Nanobody replacements at the tryptophan loop of RS21-C6

A tryptophan in a short loop marks this site on the bacterial RS21-C6 protein. The helices around it mix hydrophobic side chains with acidic ones.

The target sequence is MAHLKDKPTLTDLQQYMDAVCKERGWNTNNPLETFLLFSEEIGELAKAIRNHRGLYQEAAKANQKSVSIRQNLEEEFADVLGYILDLANQLDINLEQAFRDKEAVNEKREWS

The starting nanobody is QWQLVESGGGLVQAGGSLRLSCTASGFPVTSYIMGWYRQTAGNEREWVAFIFLYGSINYADSVKGRFTISRDNAKNTVYLQMNSLKPEDTAVYYCATARRFSPGKNSWGQGTPVTVSS

Structure prediction before any mutation:
Amino acid sequence: MAHLKDKPTLTDLQQYMDAVCKERGWNTNNPLETFLLFSEEIGELAKAIRNHRGLYQEAAKANQKSVSIRQNLEEEFADVLGYILDLANQLDINLEQAFRDKEAVNEKREWS
Amino acid sequence: QWQLVESGGGLVQAGGSLRLSCTASGFPVTSYIMGWYRQTAGNEREWVAFIFLYGSINYADSVKGRFTISRDNAKNTVYLQMNSLKPEDTAVYYCATARRFSPGKNSWGQGTPVTVSS
């Protein structure tokens, strides 16, 4: 059973996700299909964000609903992140390095 | 209004075969990852086989080479052909929409029991 380190690096998260996908049967190596599933989950995150916005008005009325809505929002962020990690693994992308390289480019860009 | 109805379970001797069926209503089986899970008493449900939106298939190691998942899109039905059955395959078998990271959001059938006698 895959184990997630207490304070994982981004590389640790990618390695963990690869192991978890194999354990749970998600290791299909089909990035187009994975992207379609990811797109659906982005929609679920959008719905969770909209519910959170409505919760600000409802949170003045009911703490129990706010806990459930908050938990769902957190879960959707985790699911979306999981898809990004899986897609990166399938396409052999090191997310930390890609992000560092892109920021190095952005720092040299003229922003006038 | 989504429903999944399993059928085909029963009692079979070791080495025998069964074919499970899962008919979906309210949604097309091609729009979701469809899967078979199984559960023994006192344990969590474990995945057995998945069929993905465009036909990719994955099996748990314990059933590879013995079980075959398939889908009939016109009948909106998913099948599990179980061959060379072992007593260890004894479980309640469930059909589900398989959610990758949130299995609590799966839609589940009622389950069909399978008993493999030695």
């Amino acid at each position: 059973m895959a184990h997630l380190k207490d304070k994982p690096t981004l590389t640790d998260l990618q390695q963990y996700m690869d192991a978890v996908c194999k354990e749970r049967g998600w290791n299909t190596n089909n990035p187009l299909e994975t992207f379609l599933l990811f797109s659906e989950e982005i929609g679920e995150l959008a719905k969770a964000i909209r519910n959170h916005r409505g919760l600000y008005q409802e949170a003045a009325k009911a703490n129990q609903k706010s806990v459930s809505i908050r938990q769902n929002l957190e879960e959707e962020f985790a699911d979306v992140l999981g898809y990004i990690l899986d897609l990166a693994n399938q396409l052999d992308i090191n997310l930390e390095q890609a992000f560092r390289d892109k920021e190095a480019v952005n720092e040299k860009r003229e922003w006038s | 209004q989504w429903q999944l109805v399993e059928s085909g379970g029963g009692l079979v001797q070791a080495g025998g075969s069964l074919r499970l069926s899962c008919t979906a209503s309210g949604f097309p089986v091609t729009s979701y990852i469809m899967g078979w899970y199984r559960q023994t008493a006192g344990n969590e449900r474990e995945w057995v086989a998945f069929i993905f939106l465009y036909g990719s298939i994955n099996y748990a190691d314990s059933v590879k080479g013995r079980f075959t998942i398939s889908r009939d899109n016109a009948k909106n039905t998913v099948y599990l052909q179980m061959n060379s059955l072992k007593p260890e395959d004894t479980a309640v078998y469930y059909c589900a929409t398989a959610r990758r990271f949130s299995p609590g959001k799966n839609s589940w059938g009622q389950g069909t029991p399978v008993t493999v006698s030695s």

Numbering runs sequentially along each chain, with no antibody scheme. All structures and effects on binding come from computational prediction, not from measurement.

At the start, binder I33, F50, F52, A98 and R100 surround that tryptophan, target W26, while framework W47 lies against target E23 to G25. Each mutant is compared with its parent, the best design so far, and its replacements are dropped unless stated otherwise.

The S56A/A98G mutant is predicted to bind more weakly than the parent. In CDR2, S56 touches target T28 and hydrogen-bonds to N30, and in CDR3, A98 rests on target W26. The mutant cannot be placed reliably, and either the lost hydroxyl or the lost methyl could be responsible.

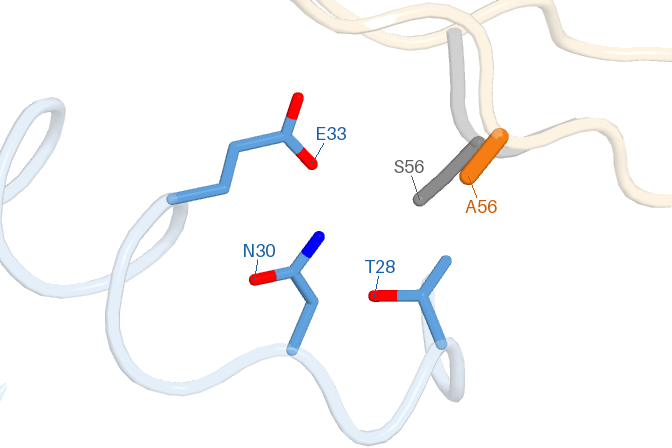
S56A is shown near target T28, N30 and E33, with the old side chain gray, the new one orange and target residues blue. The close-ups each come from a single predicted structure, whose polar contacts are dashed; only those that persist from model to model count as bonds in the text.

From what the model says, F101I in CDR3 likely diminishes binding. The parent's ring lies against target D79, G82 and Y83. The mutant's position is uncertain, but a flat ring plausibly covers the helix surface at a glycine better than a branched chain does.

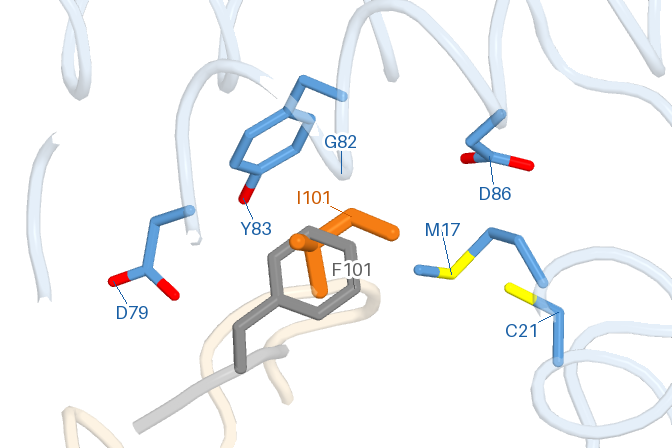
F101I is shown with target D79, G82 and Y83.

With F52Q and S102R, predicted affinity decreases. F52 in CDR2 spans target W26, T28 and E33, whereas S102 in CDR3 only grazes target D79. No dependable complex emerges, so losing the ring is the likelier cause but not an isolated one.

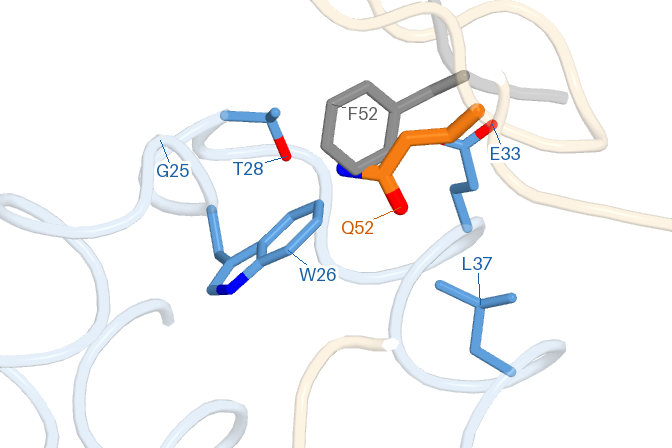
F52Q is shown with target W26, T28 and E33.

The F101Y/S102R mutant is expected to bind about as well as the parent, which stays in place. Tyrosine keeps the ring's contacts with target D79, G82 and Y83, consistent with an aromatic preference. Arginine adds salt bridges to target E75, E76 and D79 and a hydrogen bond to N72, yet these bring no evident net gain.

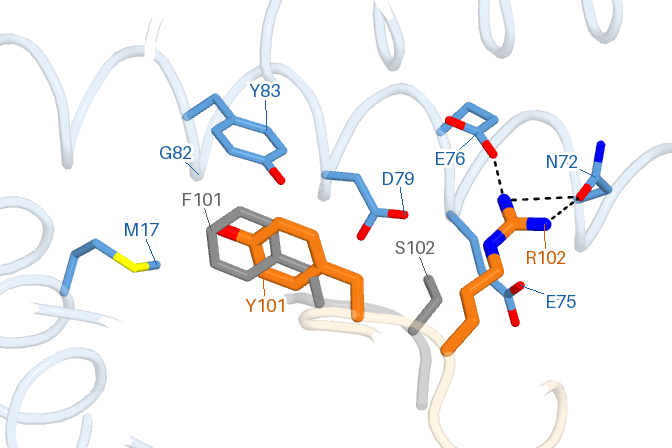
F101Y and S102R are shown with target E75, E76, D79 and Y83.

The model suggests that Y54R with R99Y weakens binding. Y54 in CDR2 leans on target E33 and L36, with its backbone bonded to E33, while R99 in CDR3 only brushes target W26 and E40. The new contacts are unresolved, though losing either a hydrophobic face or a positive charge could matter here.

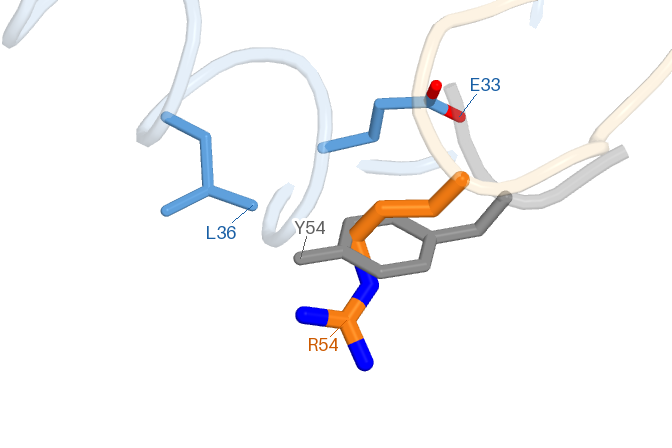
Y54R is shown with target E33 and L36.

For L53W with F101I, computed affinity falls sharply. L53 in CDR2 sits against target L37 and bonds to E33 through its backbone. The mutant has no trustworthy placement, but it fares worse than F101I alone, suggesting an added cost from the bulky tryptophan.

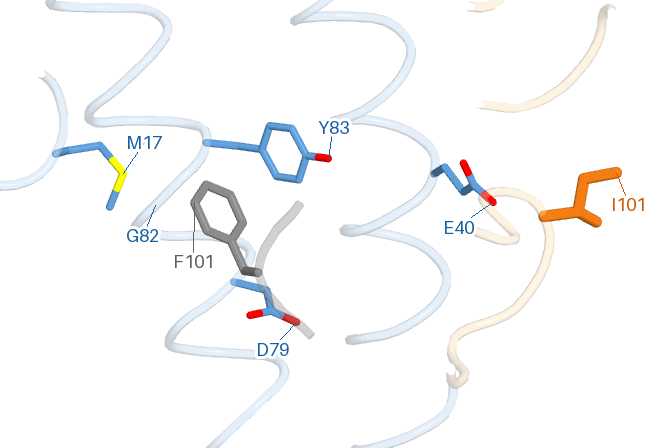
F101I is shown near target D79, G82 and Y83, with the mutant laid onto the parent's pose.

The F52E/F101L mutant is predicted to bind far more weakly than the parent. It gives up the rings facing target W26 and Y83, and may bring a negative charge near target E33. Without a credible arrangement of the complex, this reading is tentative.

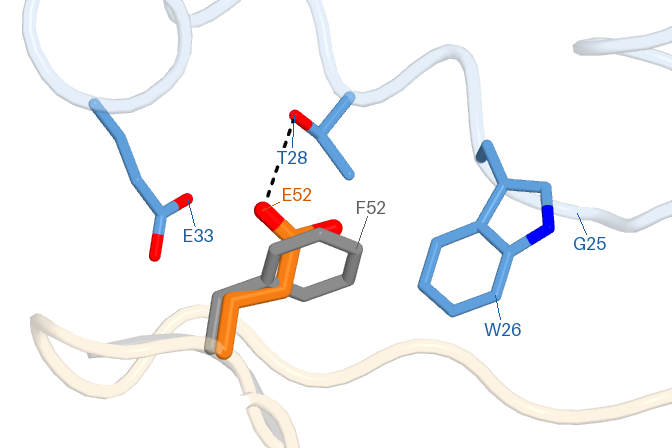
F52E is shown with target W26, T28 and E33.

According to the model, Y54L likely enhances binding, and this mutant becomes the parent. Leucine retains tyrosine's contacts with target E33 and L36. Around it, the backbones of binder G55 and S56 gain hydrogen bonds to E33, while L53 loses its own and F52 loses contact with that glutamate. The benefit may come from CDR2 settling differently.

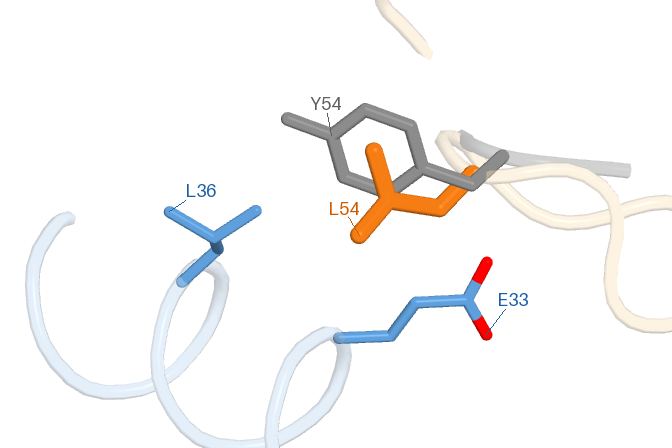
Y54L is shown with target E33 and L36.

With Y32R and A98V, predicted affinity increases, and both are carried forward. Y32 in CDR1 has no stable partner, but arginine forms a salt bridge with target E40. V98 only skims target W26, which loses binder I33 and gains F101 as a neighbor. The charge pairing is an appealing explanation, although the two replacements are not separated.

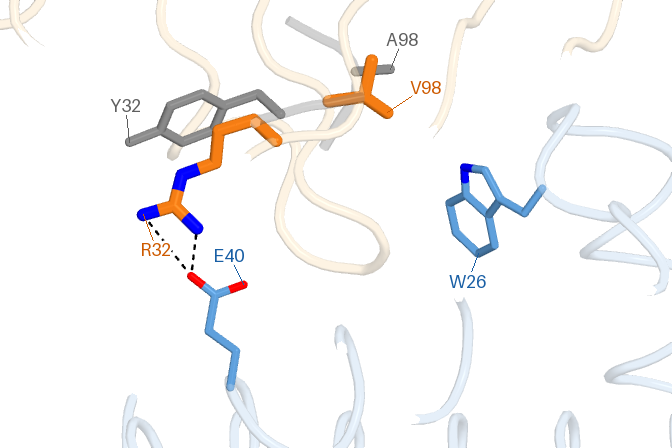
A98V and Y32R are shown with target W26 and E40.

The F50Q/R100F mutant is expected to bind much more weakly than the parent. In CDR2, Q50 trades ring contact with target G25 for hydrogen bonds to the R24 and G25 backbone. In CDR3, F100 still meets target W26 and Y83 and adds L37, but forfeits the salt bridge to D86. Leaving that acid unpaired may be costly, as may losing the F50 ring.

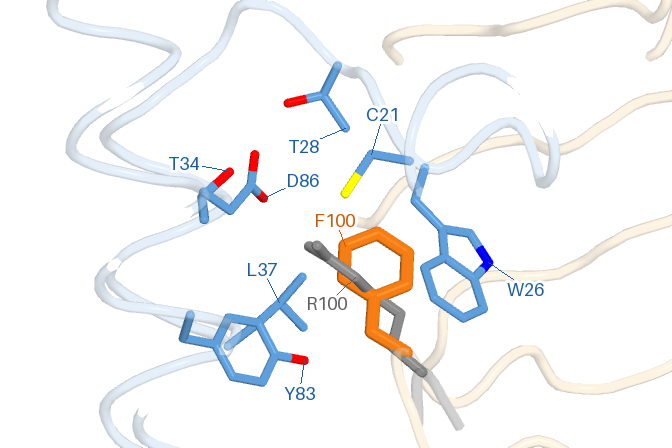
R100F is shown with target W26, L37, Y83 and D86.

In the model, I33W with S56R likely reduces binding. In CDR1, W33 extends isoleucine's contact with target L37 to W26, T28 and E33. R56 bonds to the target T28 backbone but gives up serine's bonds to E33. Binder F52 leaves target W26 and L54 loses its side-chain contacts, so the larger residues may crowd their neighbors.

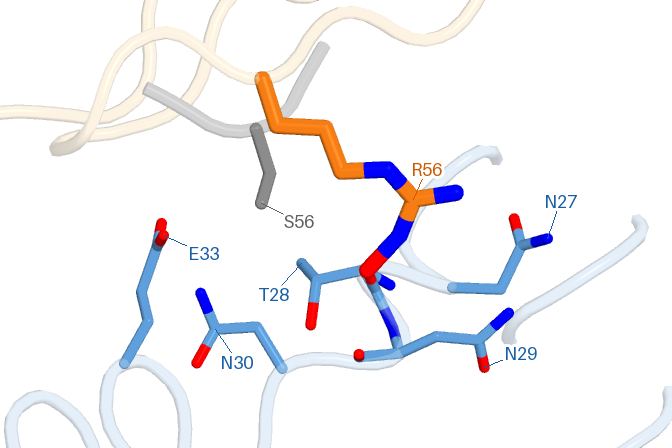
S56R is shown with target T28, N30 and E33.

For L53W with G55A, modelled affinity drops steeply. W53 keeps leucine's contacts with target L36 and L37, reaches E40 and gains a backbone bond to E33, but binder positions 55 and 56 lose theirs. Both mutants containing W53 fare very poorly, which casts suspicion on its bulk, though losing glycine's flexibility may also disturb CDR2.

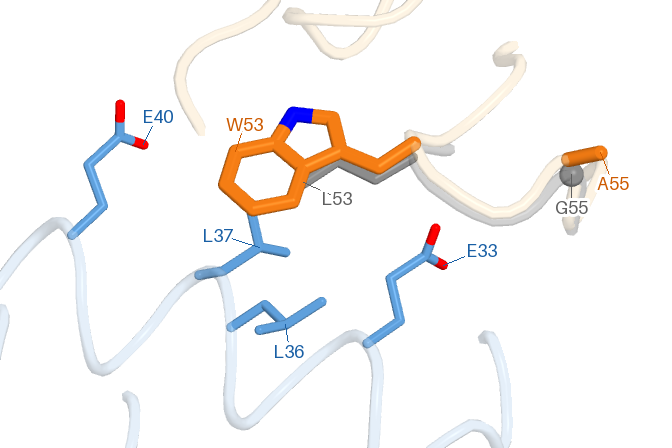
L53W and G55A are shown with target E33, L36, L37 and E40.

The N58D/R100K mutant is predicted to bind less tightly than the parent. N58 in CDR2 hydrogen-bonds to target G25 and N27, whereas aspartate, lacking the amide donor, merely touches G25. K100 preserves arginine's contacts with target W26, Y83 and D86, so the loss more plausibly arises at position 58.

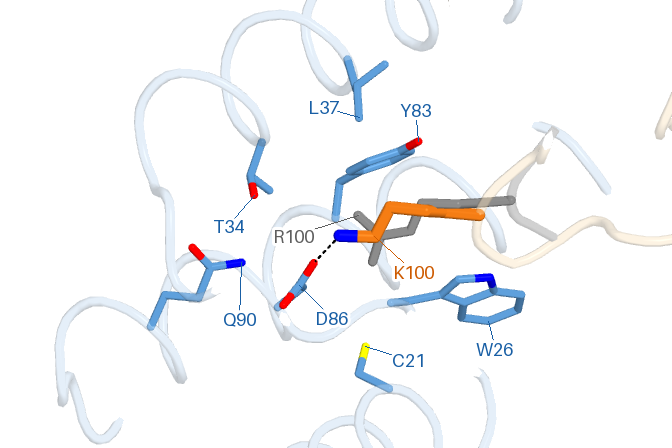
R100K is shown with target W26, Y83 and D86.

From what the model says, F52V likely diminishes binding a great deal. Valine still touches target E33 but no longer reaches W26 or T28, and binder N58 loses its bond to the target N27 backbone. This lone replacement supports a need for the large ring, in keeping with the glutamine and glutamate mutants.

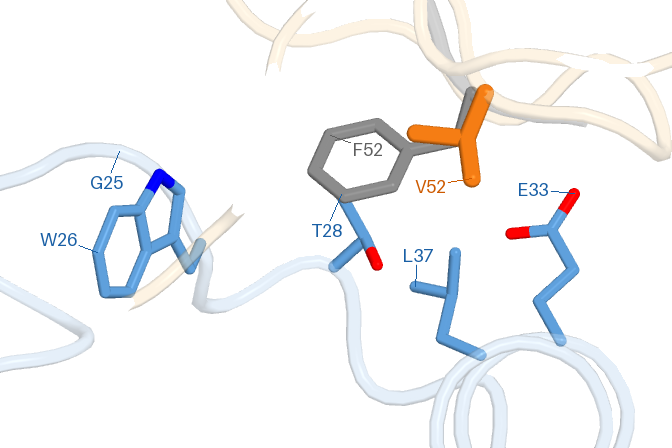
F52V is shown with target W26, T28 and E33.

With L54Y and R100K, computed affinity rises, and this mutant becomes the parent. K100 keeps the contacts with target W26, Y83 and D86 and adds a hydrogen bond to the W26 backbone. The restored Y54 holds target E33 but lacks leucine's contacts with L32 and L36, and a backbone bond to E33 moves from binder G55 to L53. Since leucine is favored earlier, lysine may supply the gain, but the background has changed and R100K is never tested alone.

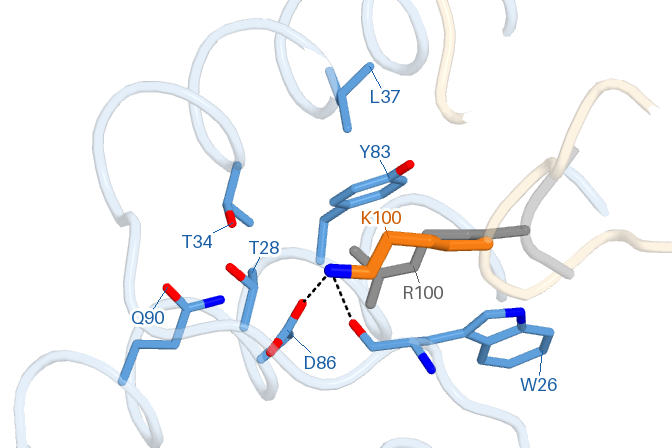
R100K is shown with target W26, T34, Y83 and D86.

The Y54D mutant is expected to bind more weakly than the parent. Aspartate gains a hydrogen bond to target N30 but replaces tyrosine's hold on E33 with a nearby like charge. Repulsion probably unsettles CDR2, where F52 leaves target T28 and E33, and L53 leaves target L37.

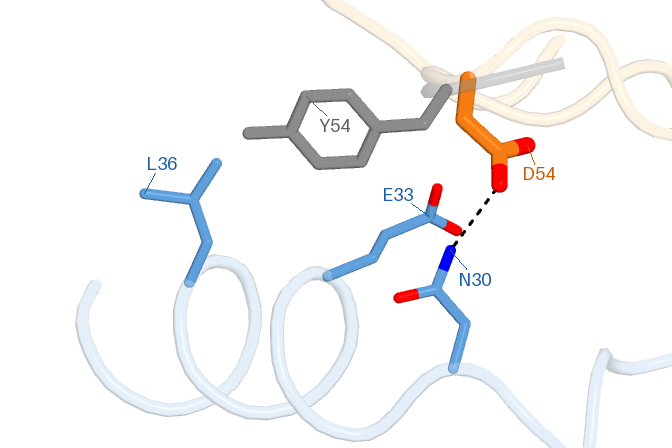
Y54D is shown with target N30, E33 and L36.

The best design overall is the L54Y/R100K mutant, which differs from the start by Y32R, A98V and R100K. It is predicted to bind far better than the start, with a confidently modelled interface.

Its sequence is QWQLVESGGGLVQAGGSLRLSCTASGFPVTSRIMGWYRQTAGNEREWVAFIFLYGSINYADSVKGRFTISRDNAKNTVYLQMNSLKPEDTAVYYCATVRKFSPGKNSWGQGTPVTVSS

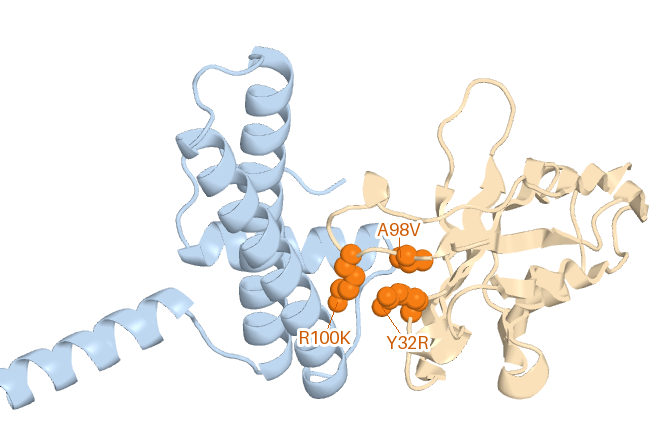
The whole final complex is shown with the target pale blue, the binder pale orange and the side chains that differ from the start as orange spheres.

The predictions favor a binder that surrounds target W26 with aromatic rings. The evidence is clearest for F52 and for F101, which also covers target G82 and Y83, and where tyrosine appears tolerated alongside S102R. Binder F50 and the N58 amide seem worth keeping against the target loop, although each is changed only in a pair. W47 also contacts this region but is untested.

They also favor positive side chains facing the target's acids, with lysine or arginine at binder position 100 for D86 and arginine at 32, introduced with V98, for E40. In the best design, binder R99 and K105 also pair with target E41, and K105 reaches E76 and D79. Near target E33, the preference is for CDR2 backbone hydrogen bonds, leucine at 53 and an uncharged leucine or tyrosine at 54. The models argue against shrinking F52, putting an aliphatic residue at 101 or a charge at 54 and, less certainly, adding bulk at 33, 53, 55 or 56. Extra contacts alone do not ensure better predicted binding.